Designing an antibody against a plant lipid-transfer protein

A phenylalanine is the lone aromatic residue in the site considered here, a patch of helices and loops on a non-specific lipid-transfer protein from Petrosaviidae. All structures and outcomes below are computed, and experiments might show different effects on binding.

Target: MSCGDAVDALIPCGSYLVGEGAEDPSAQCCASARGLNKMATTLATRRQLCECLKETGPSFGVVPKRAKHLPPFCKLKLDIPVSPNVNCTAIM

Starting antibody Fv: VH: EVQLQQSGPELVKPGASVKMSCKASGYSSKIFPIHWVKQKPGQGLEWIGYIFPNGRFLKYNEKFKGKATLTSDKSSSTAYMELSSLASEDSAVYYCARNKENIIIVYWGQGTLVTVSA VL: NIMMTQSPSSLAVSAGEKVTMSCKSSQSFLQNDDDYVRLAWYQQKPGQSPKLLIYWATTLVSGVPDRFTGSGSGTDFTLTISSVQAEDLAVYYCHQSNGYFTFGGGTKLEIK

Backbone model:
Amino acid sequence: MSCGDAVDALIPCGSYLVGEGAEDPSAQCCASARGLNKMATTLATRRQLCECLKETGPSFGVVPKRAKHLPPFCKLKLDIPVSPNVNCTAIM
Amino acid sequence: EVQLQQSGPELVKPGASVKMSCKASGYSSKIFPIHWVKQKPGQGLEWIGYIFPNGRFLKYNEKFKGKATLTSDKSSSTAYMELSSLASEDSAVYYCARNKENIIIVYWGQGTLVTVSA
Amino acid sequence: NIMMTQSPSSLAVSAGEKVTMSCKSSQSFLQNDDDYVRLAWYQQKPGQSPKLLIYWATTLVSGVPDRFTGSGSGTDFTLTISSVQAEDLAVYYCHQSNGYFTFGGGTKLEIK
């Protein structure tokens, strides 16, 4: 799994994450984002994905509340880091 | 080290279009978007939008929708901006800029001067 | 949309004096403790591209002189130059990146 693949999975969620449009992620966004569950099947890959999203989230201009809302709403098995302080090695 | 090389100055007539480029070199540009910023002579900085390297996601400042069109060529690490229906208010320096990891808009190109003249 | 208002629009001071300039946002950036303040300060000298001085409201970019200080929170932010030098002649812009990207109108600093 590459960080580029992870970013591509979230591209359909881009409008939601940056504060545009509806208050909830679209079905298309959730379907694409659930691909991240397949990429992060081990402890090591979950930590790698955390580091990837931590580095790229600011480039997206992600709204923190939406980044926190998207994983539970779309049934993702991971969080989207919203600050540079997130400790990805603490991921269980 | 990331470097952003922009295309040269443009002298164009009202009503025409212009397309400028921003080529990134150095550390991988495959993940981070290219931002575009307008500065009219003697005036402030105005964010136009950004585009991701794969060209599949972009965001515009509402003011520039219909005026600016952003595209990207991932294989050449080059982003493009086209300005349409040029008028005198479009005369400006246009910068491209890029993040350094999670720090926003760190690397700047040298700017492309666009002059719209009858 | 978050609007960024800078004041004053221009000022002139003598070398060695302390300068303070203001940046106000139309909305607060503060959230939970995990959310960094996404406010930056840029310096643009005549004829040059902008240069980042401070990010996350208070963090100084490596190589920027320590006479530059960013402070503030909520909606009110300040850039301070403790002892202005001749080479500080520039326009200073604040910038926010929380969900959208907005520059302030700028503060022009002149040295008498």

Antibody residues carry the label VH or VL, and unlabelled residues belong to the target. Numbering runs sequentially along each chain. Each design is made from, and compared with, the best one so far, called the template.

1. The starting antibody has no reliably predicted pose, so its contacts are unknown. What happens when VH Ile31Val in CDR-H1 is combined with VH Asn99Phe and VH Glu101Gly in CDR-H3? Result: The design scores above the start and becomes the template. VH Val31 grazes Cys3, Val7 and Thr56, VH Phe99 brushes Ser59, and VH Gly101 lies near Glu55, Pro58 and Ser59. Removing an acid near Glu55 may ease repulsion, but no mutation can be credited individually.

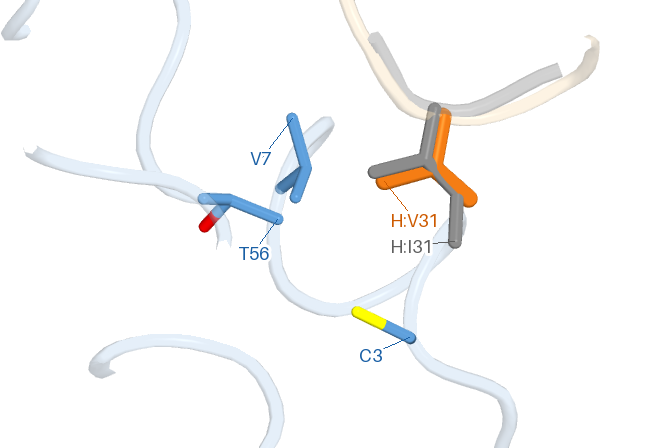
VH Ile31Val beside Cys3, Val7 and Thr56, with the old side chain gray, the new one orange and target residues blue. Each close-up shows one of several predicted models, with close polar atoms joined by dashes; some don't hold up in repeat predictions, and the text doesn't count them.

2. VH Lys30, in CDR-H1, makes no lasting contact with the target. Does reversing its charge with VH Lys30Asp matter? Result: The design ranks higher, and the mutation is kept. The aspartate is also out of contact. VH Val31 settles against Val7, while VH Phe32 leaves Ser59 and VL Asp34 loses a backbone hydrogen bond to Ser83. These shifts do not explain the gain.

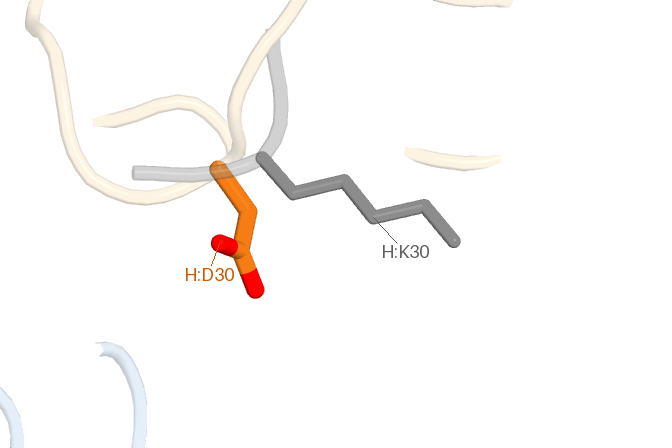
VH Lys30Asp, with no target residue close enough to draw.

3. VH Asn54, in CDR-H2, hydrogen-bonds to Asp8. How does VH Asn54Arg compare? Result: It scores far above the template and takes its place. The arginine forms a salt bridge with Asp8 and rests against Gly4. Elsewhere, VH Asn102 gains contact with Glu55 and VL Tyr36 bonds to Asn85, though VH Val31 leaves Val7. A long, positive side chain probably suits this acidic helix better than a short, neutral amide.

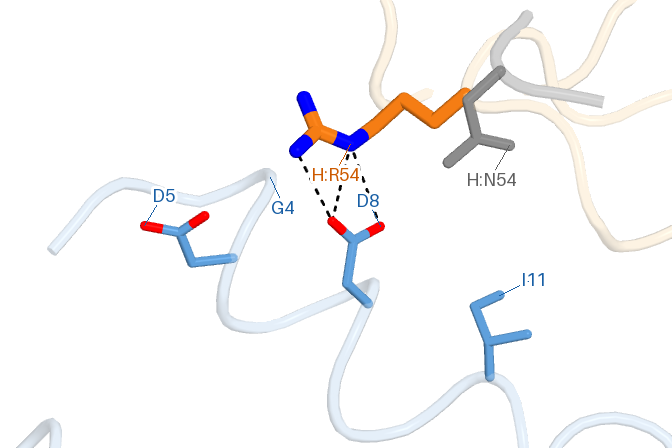
VH Asn54Arg with Gly4, Asp5, Asp8 and Ile11.

4. VL Tyr36, in CDR-L1, lies against Pro84 and Asn85 and hydrogen-bonds to the latter. What does VL Tyr36Met do? Result: The mutation is expected to help and is carried forward. Methionine keeps only the Pro84 contact, while VH Asn102 gains a hydrogen bond to the Lys54 backbone. A flexible, nonpolar chain may cover the proline while letting CDR-H3 seat better.

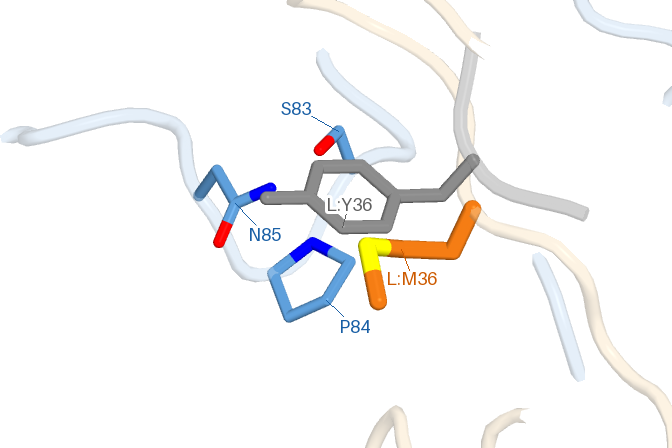
VL Tyr36Met with Ser83, Pro84 and Asn85.

5. VH Gly55, in CDR-H2, only skims Asp8 and Ile11. What follows from adding a side chain with VH Gly55Asn? Result: The design ranks far lower and is dropped. The asparagine bonds to Asp8 and touches Ile11, and contacts appear with Ser15, Val18 and Lys68. However, VH Pro33 loses Phe60, VH Phe52 loses Ile11, and VH His35 loses its bond to the Ser59 backbone. The added bulk seems to displace more valuable central contacts.

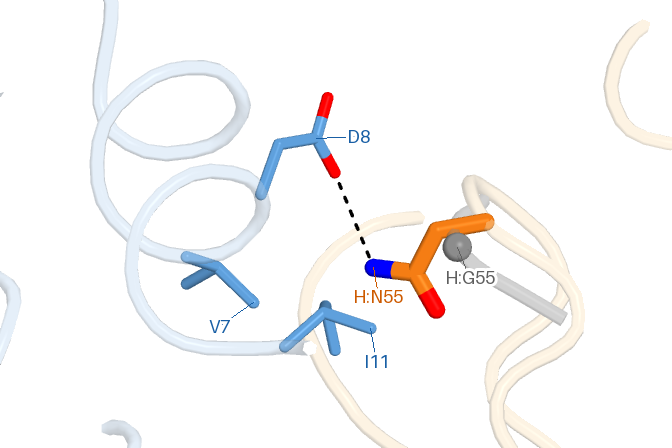
VH Gly55Asn with Val7, Asp8 and Ile11.

6. VL Asn98, in CDR-L3, has no stable partner on the target. What is the effect of VL Asn98Tyr? Result: The design scores level with the template, which stays. The tyrosine reaches Pro64, VL Met36 touches Asn85, and VL Arg38 bonds to the Val62 backbone. Meanwhile VH Phe57 leaves Val18 and VH Phe99 leaves Pro58, so gains and losses may cancel.

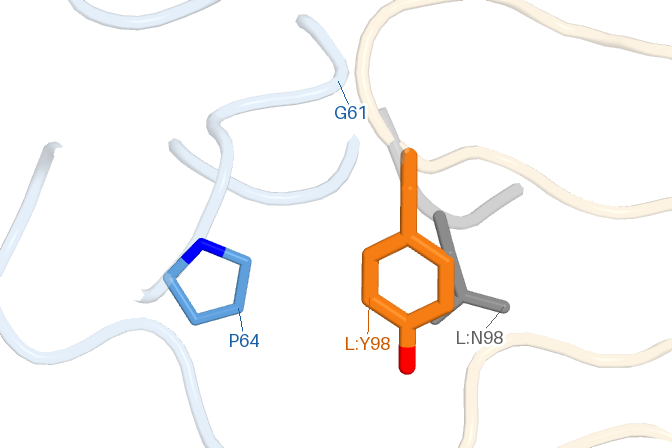
VL Asn98Tyr with Gly61 and Pro64.

7. VH Asn102, in CDR-H3, hydrogen-bonds to the backbones of Lys54 and Val82, bonds to Glu55 through its own backbone, and fits against Glu55, Pro58 and Pro84. How does VH Asn102Phe fare? Result: It scores far below the template. The ring touches Lys54, Pro58, Val82, Ser83 and Pro84, but this position's hydrogen bonds vanish. Although VH Gly101 picks up a backbone bond with Glu55, nonpolar bulk apparently cannot replace an amide that satisfies the target's backbone.

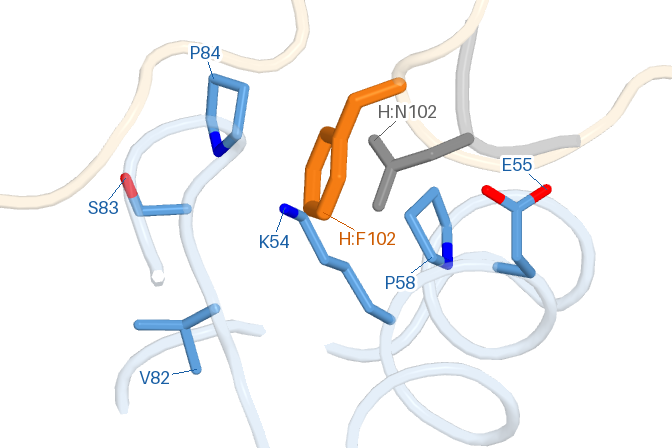
VH Asn102Phe with Lys54, Glu55, Pro58, Val82, Ser83 and Pro84.

8. VL Asp33, in CDR-L1, has no persistent target contact. Does VL Asp33Ile change anything? Result: It is expected to hurt greatly. Isoleucine makes no lasting contact either. VL Arg38 gains a bond to the Val62 backbone, but VH Phe57 loses Val18 and VH Asn102 its bond to Lys54. The contacts leave so large a drop unexplained.

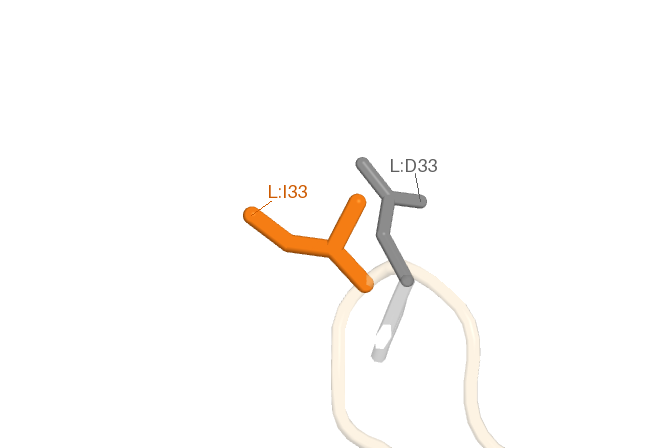
VL Asp33Ile, with the old binder laid onto the new pose and no target residue near enough to draw.

9. In the current template, VH Arg54 forms salt bridges with Asp5 and Asp8, lies against Gly4 and Asp8, and bonds to the Gly4 backbone. What does VH Arg54Thr bring? Result: The design ranks far lower. Threonine loses hold of the target, and VH Asn102 loses its Lys54 bond. VH Arg56 takes up a salt bridge with Asp8, but this does not compensate. Threonine probably lacks both the reach and the charge needed.

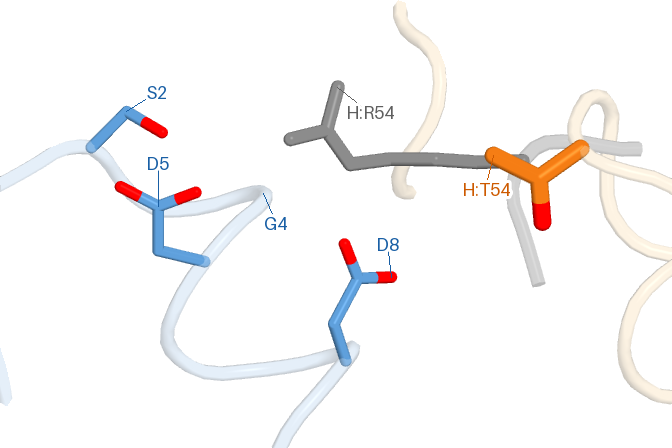
VH Arg54Thr with Ser2, Gly4, Asp5 and Asp8.

10. VH Asn102 bridges Lys54 and Val82, VL Arg38 in CDR-L1 touches Pro58 and bonds to the Val82 backbone, and VL Val61 in CDR-L2 makes no regular contact. What comes of combining VH Asn102Thr, VL Arg38Tyr and VL Val61Gln? Result: Together they score below the template. The threonine touches Lys54 and Pro84, the tyrosine touches Pro58 and Pro84, and the glutamine stays clear. Lost hydrogen bonds are a plausible cause, though the mutations' shares cannot be separated.

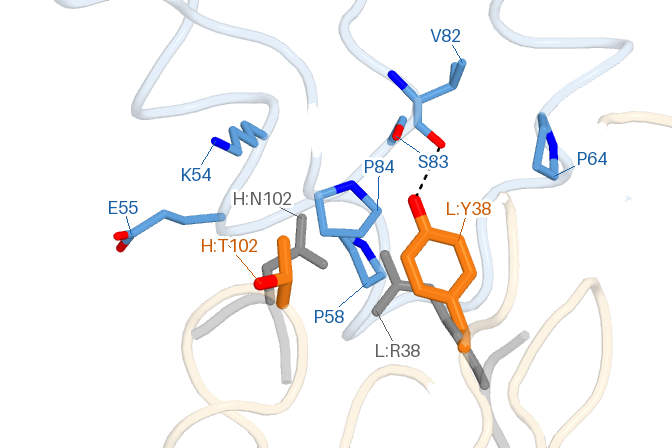
VH Asn102Thr and VL Arg38Tyr with Lys54, Glu55, Pro58, Val82 and Pro84.

11. VH Pro33, in CDR-H1, sits against Ser59 and Phe60. How does VH Pro33Ser rank? Result: Far lower than the template. Serine still touches Phe60 and adds a hydrogen bond to the Ser59 backbone, but VH Phe57 leaves Ile11 and VH Asn102 loses its Lys54 bond. Proline's rigid, nonpolar ring may shape this part of the interface in a way serine cannot.

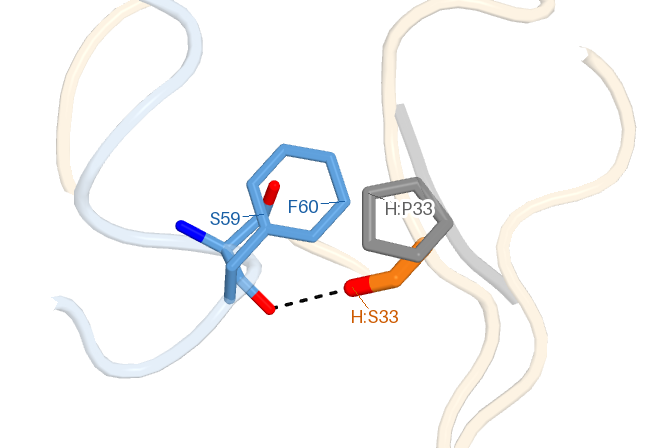
VH Pro33Ser with Ser59 and Phe60.

12. VH Pro53 in CDR-H2 and VL Gln31 in CDR-L1 lack steady contacts, while VH Gly55 skims Asp8 and Ile11. What do VH Pro53Ile, VH Gly55Asn and VL Gln31Trp do together? Result: The combination is expected to hurt badly. The tryptophan reaches Val63 and Pro64, the asparagine touches Ile11, and the isoleucine finds no partner. VH Phe52 loses Val7 and Ile11, and VH Arg54 loses its Gly4 bond. CDR-H2 appears disturbed; VH Gly55Asn could suffice, as in design 5, but the others may contribute.

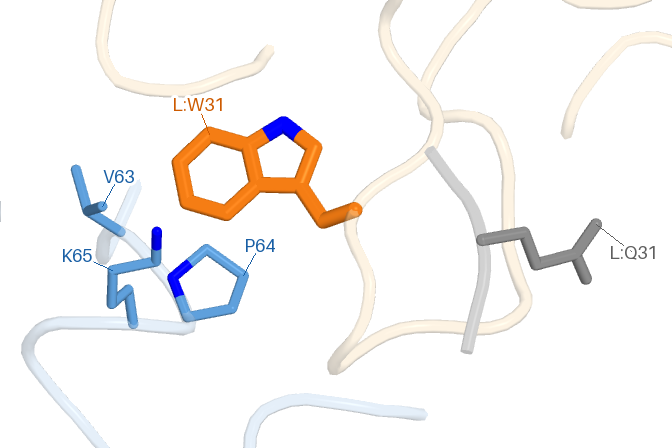
VL Gln31Trp with Val63, Pro64 and Lys65, the old binder laid onto the new pose.

13. VL Asp33 remains out of regular contact in the template. What about VL Asp33Thr? Result: The design ranks about the same and is not adopted. Threonine just brushes Lys68 and Ser83. Taken with design 8, this suggests that the negative charge is dispensable, but that the position prefers a polar side chain to a hydrophobic one.

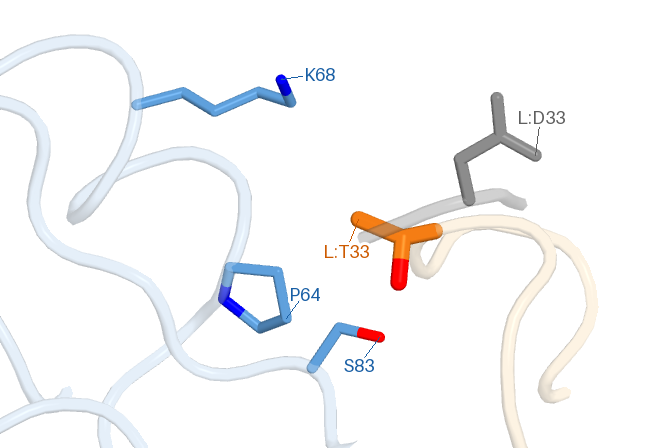
VL Asp33Thr with Pro64, Lys68 and Ser83, the old binder laid onto the new pose.

14. VH Phe32, in CDR-H1, covers Glu55, Thr56 and Ser59. How does VH Phe32Asn compare? Result: It scores below the template. Asparagine hydrogen-bonds to Ser59 but gives up the ring's packing. Broad coverage of this helix seems worth more than the new polar contact, even though these target residues are themselves polar.

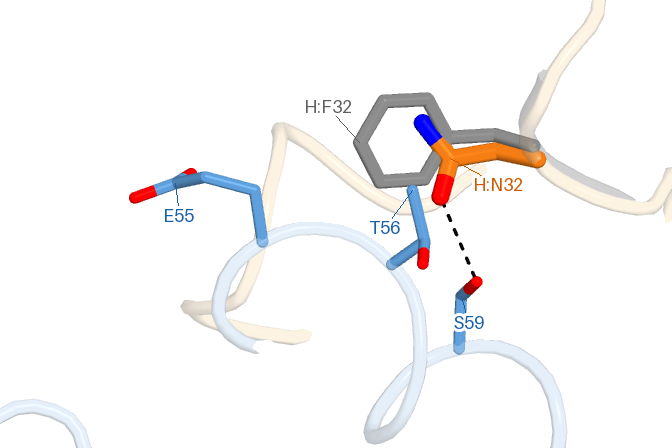
VH Phe32Asn with Glu55, Thr56 and Ser59.

15. VH Asn102 hydrogen-bonds with Lys54, Glu55 and Val82. What happens with VH Asn102Asp, similar in shape but negatively charged? Result: The design ranks lower. Aspartate merely grazes Glu55, whose charge may repel it. Its carboxylate also cannot donate hydrogen bonds to backbone carbonyls. Taken with the phenylalanine and threonine variants, this points to a need for the amide's donor group and geometry.

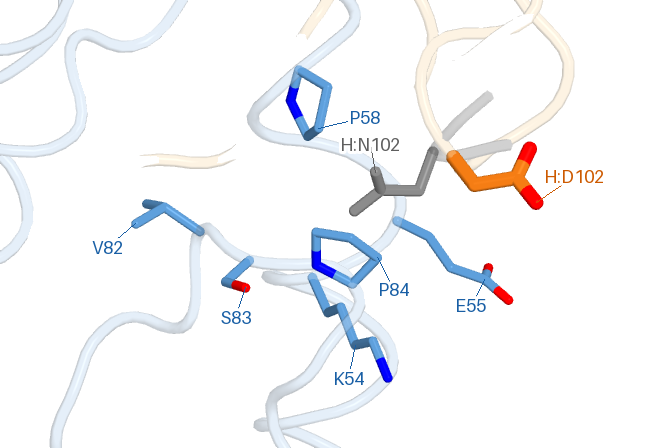
VH Asn102Asp with Lys54, Glu55, Pro58, Val82, Ser83 and Pro84.

16. VH Arg54 engages Gly4, Asp5 and Asp8. What is predicted for VH Arg54Phe, which is large but uncharged? Result: It scores far below the template. The ring makes no lasting contact. VH Val31 regains Val7, but VH Asn102 loses its Lys54 bond and VL Arg38 leaves Pro58. Asparagine, threonine and phenylalanine all trail arginine here, suggesting that positive charge with reach matters more than bulk.

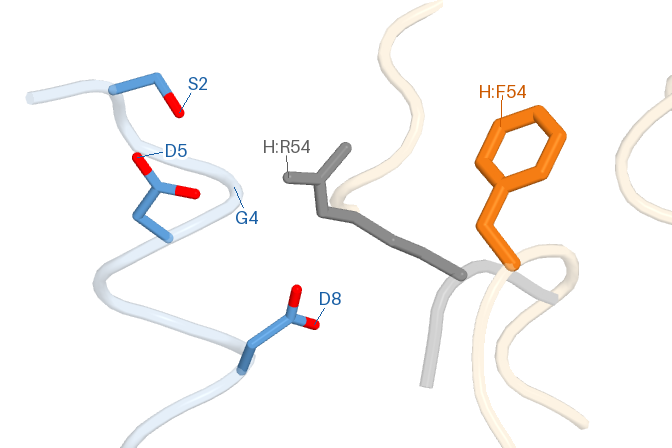
VH Arg54Phe with Ser2, Gly4, Asp5 and Asp8.

17. VL Arg38 rests on Pro58 and bonds to the Val82 backbone. What does VL Arg38Val do on its own? Result: The mutation is expected to hurt. Valine falls out of contact, VH Asn102 loses backbone-directed bonds to Lys54 and Glu55, and VH Phe57 leaves Val18, although VL Met36 reaches Pro64. A long hydrogen-bond donor probably helps secure this region, which would also fit the loss of the Val82 bond with tyrosine in design 10.

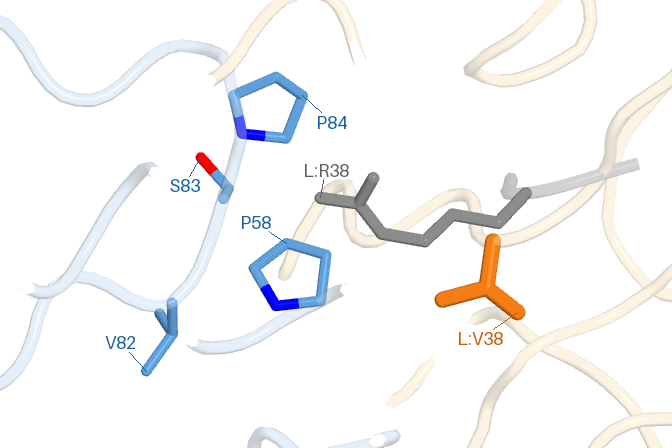
VL Arg38Val with Pro58, Val82, Ser83 and Pro84.

18. VH Tyr50, in CDR-H2, lies against Phe60 and hydrogen-bonds to its backbone. What follows from VH Tyr50Ala? Result: The design ranks far lower. Alanine makes neither contact. CDR-H3 also shifts: VH Phe99 leaves Pro58, and VH Asn102 loses backbone-directed bonds to Lys54 and Glu55, though it packs against Lys54 and VH Gly101 bonds to Glu55. Tyrosine likely anchors the site's center, but this mutation cannot separate the roles of its ring and hydroxyl.

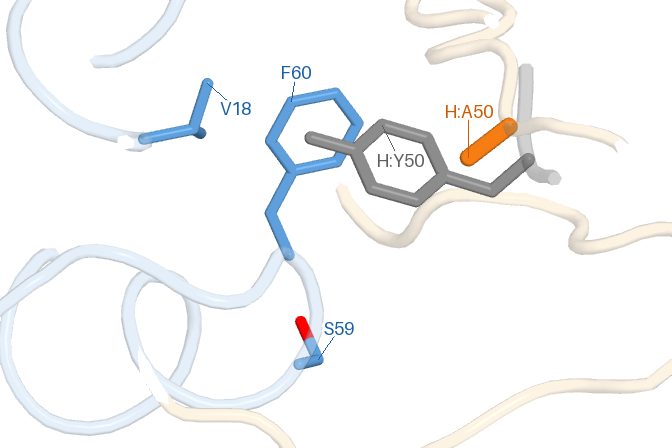
VH Tyr50Ala with Val18, Ser59 and Phe60.

The best overall is design 4, which scores far above the start and has a confidently predicted interface. It carries Lys30Asp, Ile31Val, Asn54Arg, Asn99Phe and Glu101Gly in VH, and Tyr36Met in VL.

Final sequence: VH: EVQLQQSGPELVKPGASVKMSCKASGYSSDVFPIHWVKQKPGQGLEWIGYIFPRGRFLKYNEKFKGKATLTSDKSSSTAYMELSSLASEDSAVYYCARFKGNIIIVYWGQGTLVTVSA VL: NIMMTQSPSSLAVSAGEKVTMSCKSSQSFLQNDDDMVRLAWYQQKPGQSPKLLIYWATTLVSGVPDRFTGSGSGTDFTLTISSVQAEDLAVYYCHQSNGYFTFGGGTKLEIK

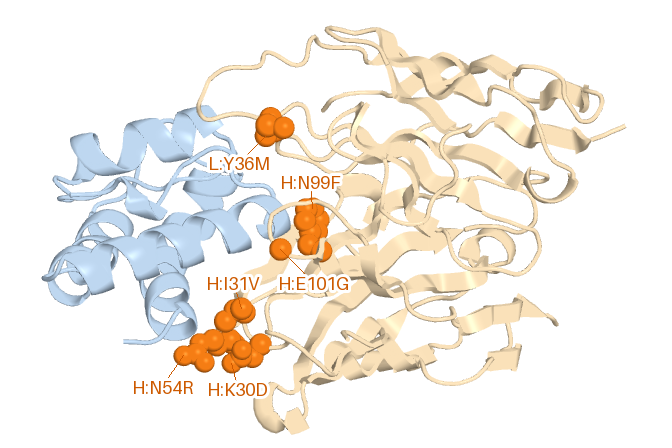
The final complex, with the target pale blue, the binder pale orange and side chains that differ from the start as orange spheres.

The predictions favor a largely aromatic surface around Phe60 and the neighboring Val7, Ile11 and Val18. VH Tyr50 and VH Pro33 appear especially important, joined in the model by VH Phe52, VH Phe57 and VL Phe101, which were not varied. Beside them, VH Phe32 covers the helix at Glu55, Thr56 and Ser59.

Polar anchors flank this center. Asp5 and Asp8 favor a long, positive side chain at VH 54, with glycine next door at VH 55. The backbones of Lys54 and Val82 favor a neutral amide at VH 102, supported by arginine at VL 38, while Pro84 is better served by methionine than tyrosine at VL 36.

The predictions argue against removing these anchors, crowding VH 55, or putting isoleucine at VL 33. They also caution against trading established packing for a new hydrogen bond, or adding peripheral contacts at the expense of those around Phe60 and Ile11.